Scientist: The target is the transcriptional regulator YkgD from Enterobacteriaceae: MDALSRLLMLNAPQGTIDKNCVLGSDWQLPHGAGELSVIRWHALTQGAAKLEMPTGEIFTLRPGNVVLLPQNSAHRLSHVDNESTCIVCGTLRLQHSARYFLTSLPETLFFSTG

The starting nanobody is: QVQLVESGGGLVQPGGRLRLSCAASGFTSSRYYNQWYRQSPGTERELVAAIYYDGDYIDYGDSVKGRFTISRDNAKTTVYLEMNSLKPEDTATYYCSALDKAGRYWGRGTQVTVSS

The two are predicted to dock like this:
């Protein structure tokens, strides 16, 4: 079990889950920078999305991909093609004592389930 | 090896102006996201302003919107915060922050005091 998993299991994080389903080829979902104690995450469930980080780094998200943003940095999600896209978005708020761990994590943690 | 050094803080009267600078060194490219945070004693750091690596997107905290301006000069590897119409509530230590794909970096801070 990695250090991030241990941190989350030992702390009782609180957060939100939003679900966004967008259609077509002309969409963009900007996200501003947020609180330093919050992890933002996105899980792609249908279609595809482009994730652009403020550093200019670009990721393509496909079904089964999950991205975590331990620094809660600004970013943008946008269309890749004309397919319907469904993205689950959410946050995890860590207790004060756990947020020191976040400062040592990369800007982006990218996971693929398949 | 990455270093961020703030300068330009000081004592100023309400309604005054200051320009903060953040000199960056040790980055291997211009691909880093710049931010200014501030902190008063007994509070958590709060976002003041942020700018993308290429200047394409800028964000401000609600309490400073319209009064502060962030800018970036890649040729000088320096980020600026122009602070106008300063209020006593703006008194804080101002920290420069940068974020690249490897993580977040902080400067040591510069003090801004707004008092008559």
């Amino acid at each position: 079990m990695d250090a991030l998993s241990r941190l989350l299991m030992l702390n009782a994080p609180q957060g939100t889950i939003d679900k966004n389903c967008v259609l077509g080829s002309d969409w963009q979902l900007p996200h501003g920078a947020g609180e330093l104690s919050v992890i933002r995450w996105h899980a792609l469930t249908q279609g595809a999305a482009k994730l652009e980080m403020p550093t200019g780094e670009i990721f393509t998200l496909r079904p089964g991909n999950v991205v975590l943003l331990p620094q809660n940095s600004a970013h943008r999600l946008s269309h890749v093609d004309n397919e319907s896209t469904c993205i689950v978005c959410g946050t995890l708020r860590l207790q004060h004592s756990a947020r020191y761990f976040l400062t040592s994590l990369p800007e982006t943690l990218f996971f693929s389930t398949g | 090896q990455v270093q961020l050094v703030e300068s330009g803080g000081g004592l100023v009267q309400p309604g005054g102006r200051l320009r903060l600078s953040c000199a960056a060194s040790g980055f291997t490219s211009s691909r880093y996201y710049n931010q200014w945070y501030r902190q008063s004693p007994g509070t958590e750091r709060e976002l003041v302003a942020a700018i993308y690596y290429d200047g394409d997107y800028i964000d401000y905290g609600d309490s400073v919107k319209g009064r502060f301006t962030i800018s970036r000069d890649n040729a000088k590897t320096t980020v600026y915060l122009e602070m106008n119409s300063l209020k006593p509530e703006d008194t804080a230590t101002y920290y420069c922050s940068a974020l690249d794909k490897a993580g977040r970096y902080w400067g040591r801070g510069t003090q801004v005091t707004v008092s008559s």

Colleague: Every structure here, and every gain, loss or lack of change, is estimated by computation rather than measured.

Scientist: Numbering sequentially along each chain, what happens with the binder's leucine 99 to lysine, in CDR3?

Colleague: Leu99 rests against the target's Gln71 and Glu107. With the swap, the modelled interaction gets weaker. No reliable pose emerges, but leucine's branched, nonpolar shape may fit here better than a flexible, charged chain.

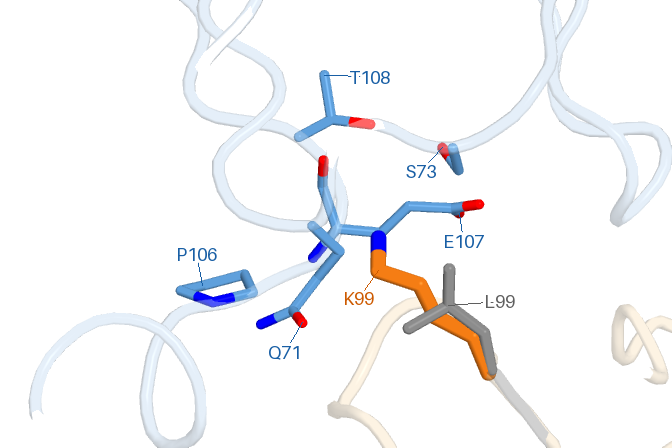
Leucine 99 to lysine is overlaid on the earlier pose, with the old side chain gray, the new one orange and target residues, including Gln71 and Glu107, blue. Only one of the repeated predictions is pictured each time, with dashes for its possible hydrogen bonds; the discussion ignores those that don't recur across predictions.

Scientist: What about its neighbour, aspartate 100 to threonine?

Colleague: Asp100 only grazes the target's Thr55 and Glu107. This swap is predicted to be deleterious. The candidate's placement is uncertain, and such faint original contacts don't explain the loss.

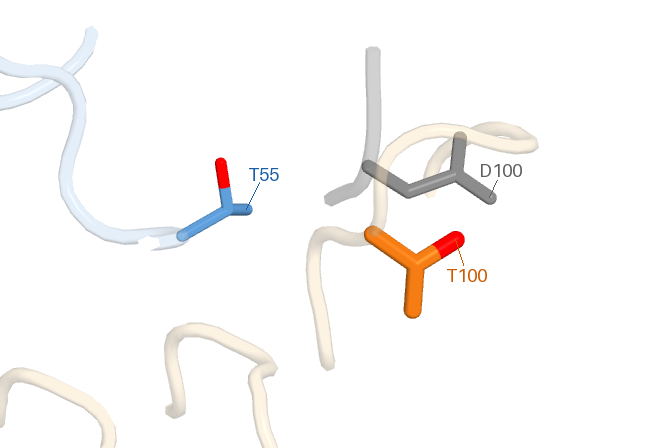
Aspartate 100 to threonine is shown beside the target's Thr55.

Scientist: And arginine 31 to glutamine, in CDR1?

Colleague: Arg31 lightly brushes Thr55, Gly56 and Glu57 on the target. The modelled interaction weakens, and glutamine's contacts can't be assigned. Removing the positive charge might cost some attraction to Glu57.

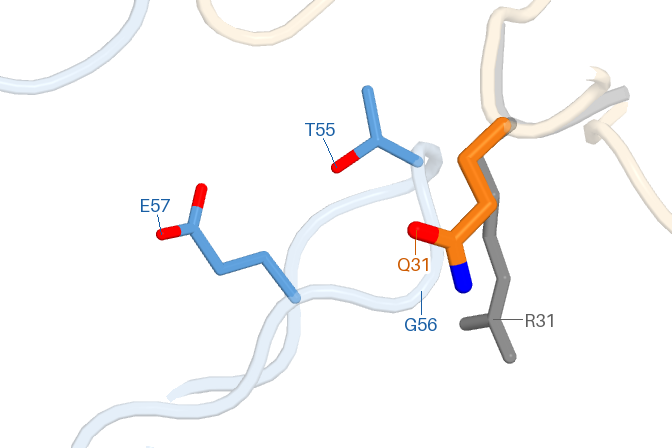
Arginine 31 to glutamine appears with the target's Thr55, Gly56 and Glu57.

Scientist: Also in CDR1, how does glutamine 35 to phenylalanine fare?

Colleague: Gln35 just reaches the target's Ala33. The prediction is deleterious, with no dependable pose. A rigid ring may be hard to accommodate there, though the contacts don't establish that.

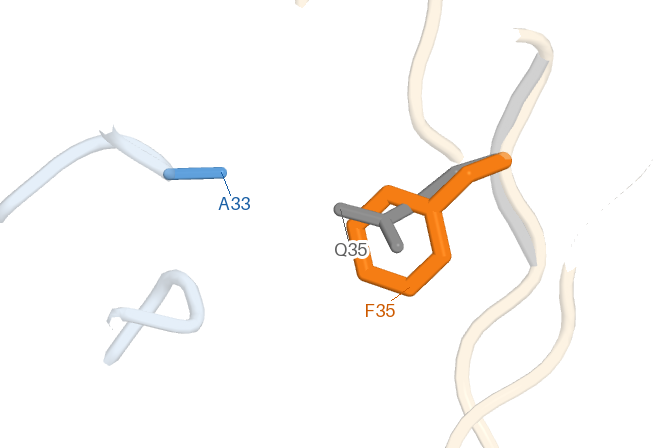
Glutamine 35 to phenylalanine is overlaid on the earlier pose near the target's Ala33.

Scientist: What does tyrosine 53 to glutamate do in CDR2?

Colleague: Tyr53 lies against the target's Thr55 and Gly56, and its backbone hydrogen-bonds to that of Pro54. The modelled interaction gets weaker, leaving the pose unresolved. Glutamate could make the same backbone bond, so the lost ring or added charge is the likelier cause.

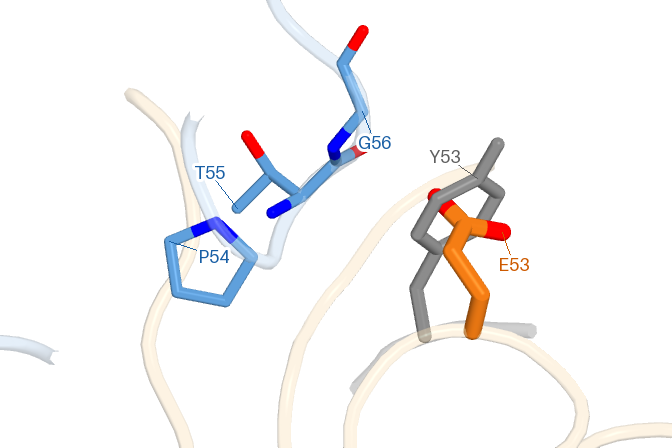
Tyrosine 53 to glutamate is overlaid on the earlier pose beside the target's Pro54, Thr55 and Gly56.

Scientist: How about glycine 103 to glutamate, in CDR3?

Colleague: Gly103 makes marginal contact with the target's Leu105 and Pro106. Replacing it is predicted to be deleterious, and the binder can't be placed reliably. There may be little room for a side chain, or the loop may need glycine's flexibility.

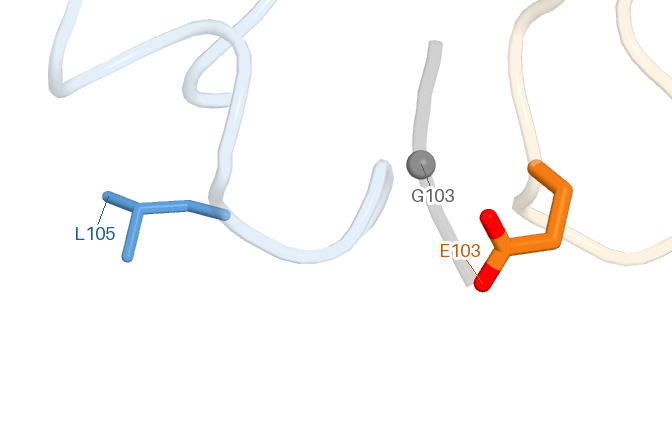
Glycine 103 to glutamate is drawn with the target's Leu105.

Scientist: Back in CDR1, what about arginine 31 to threonine?

Colleague: Arg31 skims the target loop from Thr55 to Glu57. This candidate has a weaker modelled interaction and no trustworthy pose. Threonine, short and uncharged, may lack arginine's reach toward that loop.

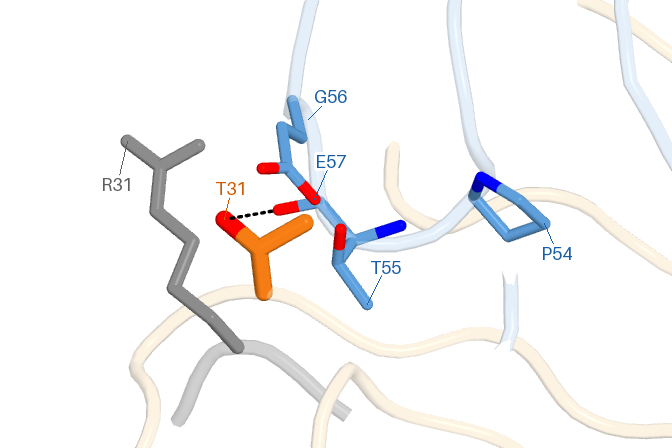
Arginine 31 to threonine appears alongside the target's Pro54 through Glu57.

Scientist: And arginine 31 to phenylalanine?

Colleague: Starting from those same light contacts, the swap is predicted to be deleterious. The ring's position is unclear. Since polar and aromatic replacements both fall short, arginine's combination of length and charge may matter.

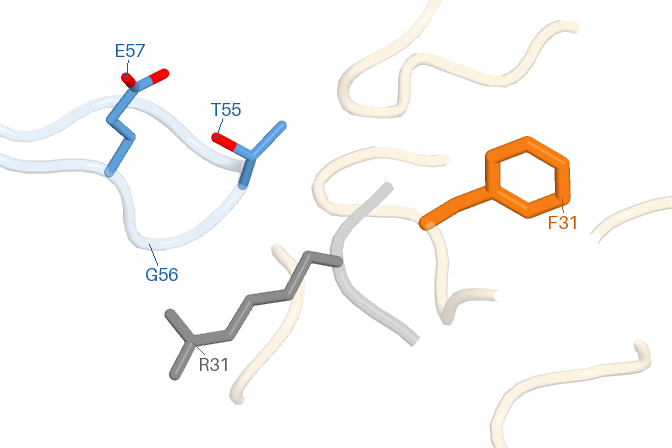
Arginine 31 to phenylalanine is overlaid on the earlier pose by the target's Thr55, Gly56 and Glu57.

Scientist: In CDR2, what comes of tyrosine 52 to aspartate?

Colleague: Tyr52 leans on the target's Pro54. The modelled interaction becomes weaker, so the starting sequence remains the working design. No clear pose results, but aromatic rings pack well against proline, and a small carboxylate probably can't substitute.

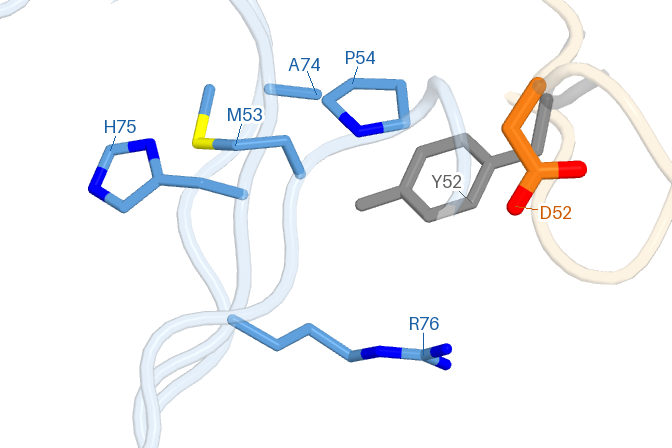
Tyrosine 52 to aspartate is overlaid on the earlier pose near the target's Met53, Pro54 and Ala74 through Arg76.

Scientist: What comes of tyrosine 52 to tryptophan?

Colleague: Again the old ring rests on Pro54. The modelled interaction gets much stronger, and this candidate becomes the working design. Trp52 covers the target's Glu52, Met53, Pro54, Ala74, His75 and Arg76, so its larger ring probably helps by spanning two stretches of the target chain.

Elsewhere, the binder's Tyr53 gains packing against Pro54, its framework Glu44 hydrogen-bonds to the target's His96, and its Arg104 forms a hydrogen bond with the target's Thr103, backbone to backbone.

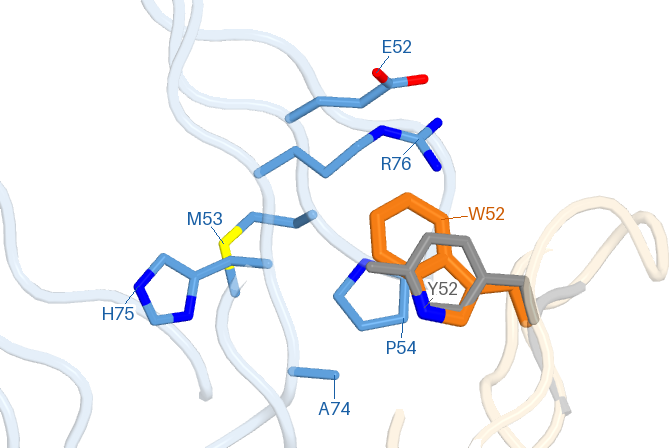
Tyrosine 52 to tryptophan is shown with the target's Glu52 through Pro54 and Ala74 through Arg76.

Scientist: With Trp52 in place, what about aspartate 56 to tyrosine, in the same loop?

Colleague: Asp56 has no consistent contact with the target. The swap is predicted to be neutral and isn't kept. Tyr56 finds no steady partner either, which may be why it matters little. The binder's Arg104 gains packing against the target's Gln71, while Glu44 loses its hydrogen bond to His96.

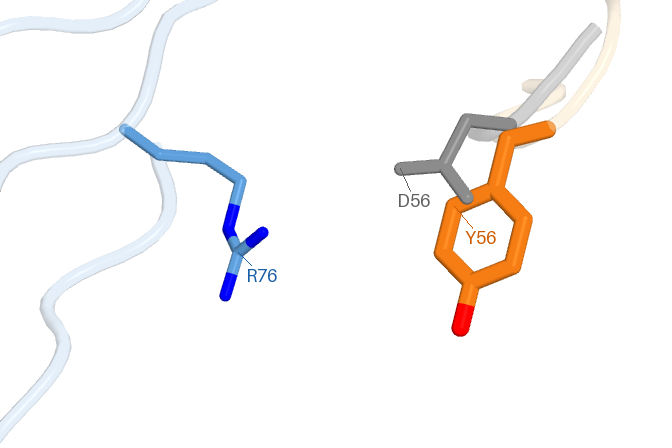
Aspartate 56 to tyrosine is drawn with the target's Arg76.

Scientist: How does leucine 99 to lysine fare on this working design?

Colleague: Leu99 still sits against the target's Gln71 and Glu107. Here the modelled interaction gets far weaker. Lys99 keeps only the Glu107 contact. Although the binder's Tyr57 gains packing with the target's Pro30, its Tyr37 comes off Leu36, and its Lys101 and Arg104 lose hydrogen bonds to the backbones of Glu107 and Gln71, respectively. Leucine seems to help seat the surrounding interface.

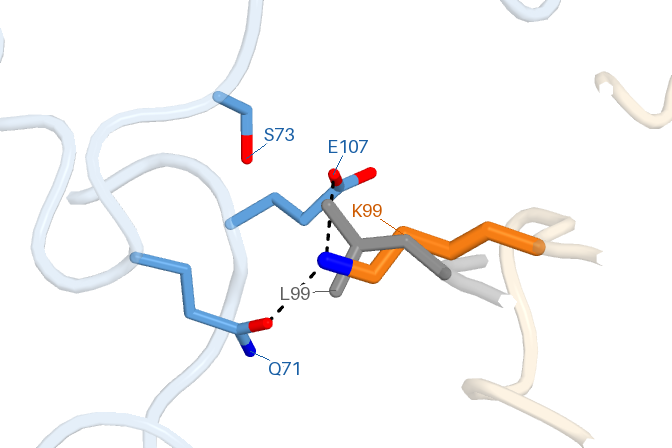
Leucine 99 to lysine appears with the target's Gln71, Ser73 and Glu107.

Scientist: And glycine 103 to valine, further along CDR3?

Colleague: The binder's Gly103 now grazes the target's Thr103, Leu105 and Pro106. Valine is predicted to be strongly deleterious, with no settled pose. As glutamate also fared poorly, crowding or backbone strain seems likelier than charge alone.

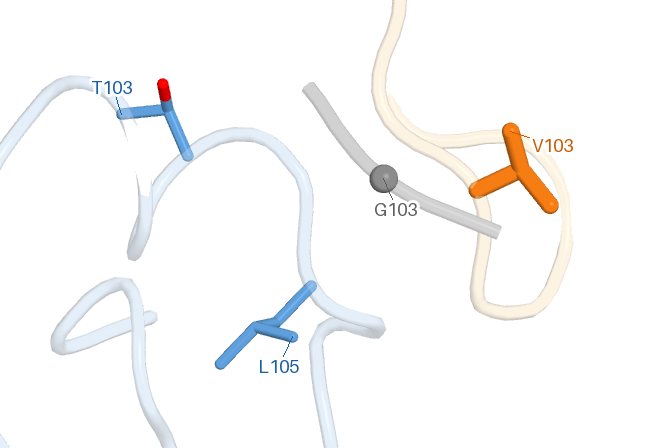
Glycine 103 to valine is shown beside the target's Thr103 and Leu105.

Scientist: What happens with tyrosine 33 to leucine, in CDR1?

Colleague: Tyr33 presses against the target's Pro54 and Ser73. The result is a much weaker modelled interaction, and the new contacts are uncertain. Leucine is hydrophobic, but probably lacks the reach and flat face to cover both residues.

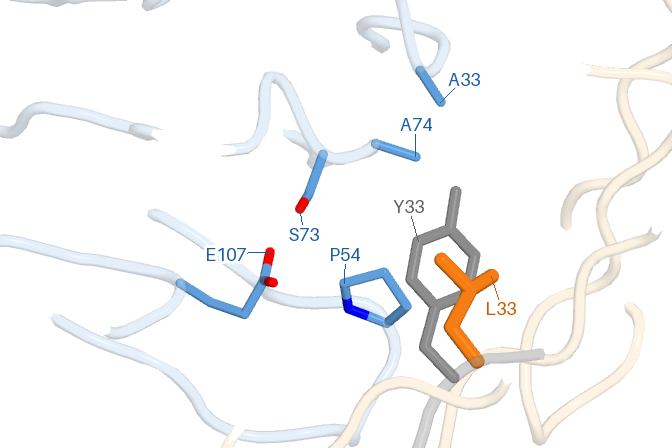
Tyrosine 33 to leucine appears among target residues including Pro54, Ser73 and Ala74.

Scientist: What about tyrosine 57 to threonine, in CDR2?

Colleague: Tyr57 makes only glancing contact with the target's Arg76. The swap is predicted to be beneficial and joins Trp52 in the working design. Thr57 hydrogen-bonds to Arg76, presumably because the shorter side chain puts its hydroxyl where the arginine can reach it.

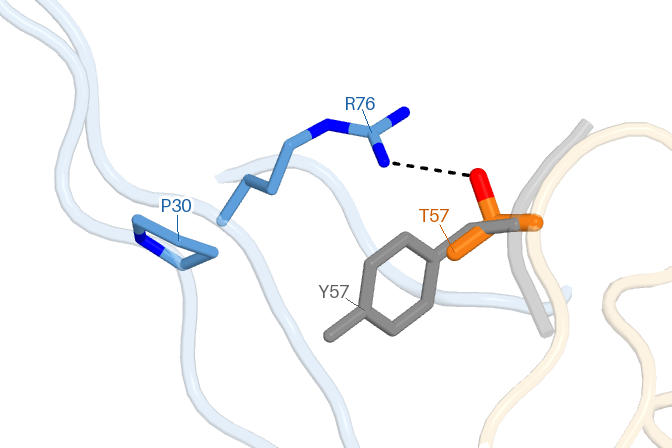
Tyrosine 57 to threonine is drawn with the target's Pro30 and Arg76.

Scientist: With both Trp52 and Thr57 present, what does leucine 99 to lysine do?

Colleague: Leu99 again contacts the target's Gln71 and Glu107. The modelled interaction weakens, so leucine stays. The pose shifts, and Lys99 packs and forms a salt bridge with Glu107 but leaves Gln71. The binder's Tyr53 gains a hydrogen bond to the target's Glu52, and its Asp54 a salt bridge to Arg76.

However, the binder's Tyr33 and Tyr37 come off Ser73 and Leu36, respectively, and Lys101 loses its backbone bond to Glu107. The new polar contacts apparently don't repay those losses.

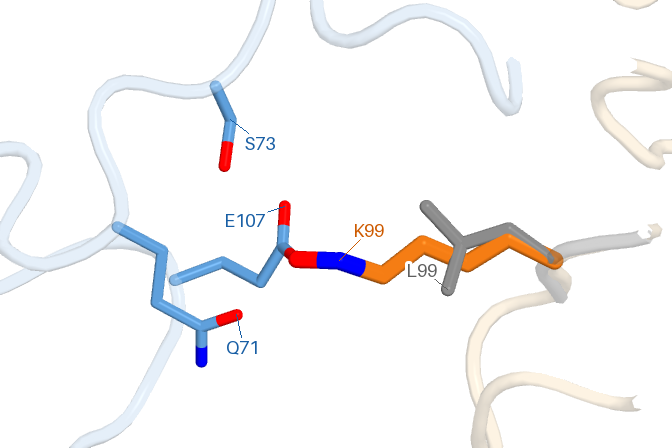
Leucine 99 to lysine is shown near the target's Gln71, Ser73 and Glu107, with the old binder overlaid on the new pose.

Scientist: Which candidate is best overall?

Colleague: The one combining tyrosine 52 to tryptophan with tyrosine 57 to threonine. Its modelled interaction is far stronger than the starting design's, though confidence in the predicted interface is moderate. Its sequence is: QVQLVESGGGLVQPGGRLRLSCAASGFTSSRYYNQWYRQSPGTERELVAAIWYDGDTIDYGDSVKGRFTISRDNAKTTVYLEMNSLKPEDTATYYCSALDKAGRYWGRGTQVTVSS

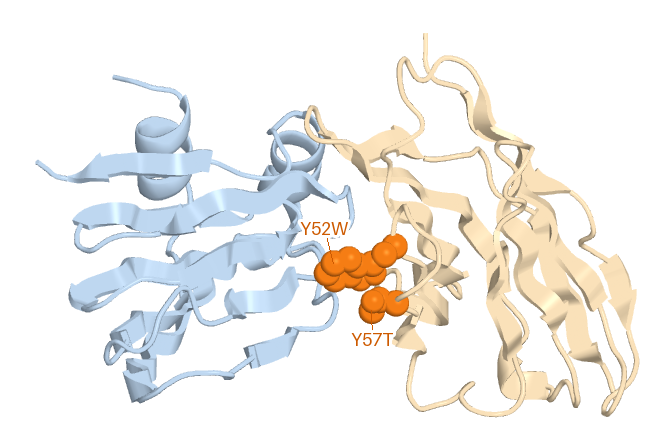
The whole complex shows the target in pale blue and the binder in pale orange, with the changed side chains, Trp52 and Thr57, as orange spheres.

Scientist: So what does this target want from a binder?

Colleague: The predictions favor aromatic rings around the target's Pro54, supplied by the binder's Tyr33, Tyr53 and broad Trp52. Nearby, they favor a small hydrogen-bonding side chain, Thr57, facing the target's Arg76. They also favor keeping the binder's nonpolar Leu99 against Gln71 and Glu107, its Gly103 and Asp100, and its Arg31, which hydrogen-bonds to the target's Gly56 backbone in the final model.

Other contacts appear in that model but weren't tested by swaps. In CDR3, Lys101 forms a salt bridge with the target's Glu57 and a backbone bond with Glu107, while Arg104 hydrogen-bonds to Gln71. In the framework, Tyr37 and Trp106 cover the target's Leu36, and Glu44 pairs with its His96 and Arg99.

The predictions argue against trading the binder's aromatic rings for smaller or acidic side chains, adding a side chain at position 103, or putting phenylalanine at 35. They also disfavor lysine at 99, even when it makes a salt bridge.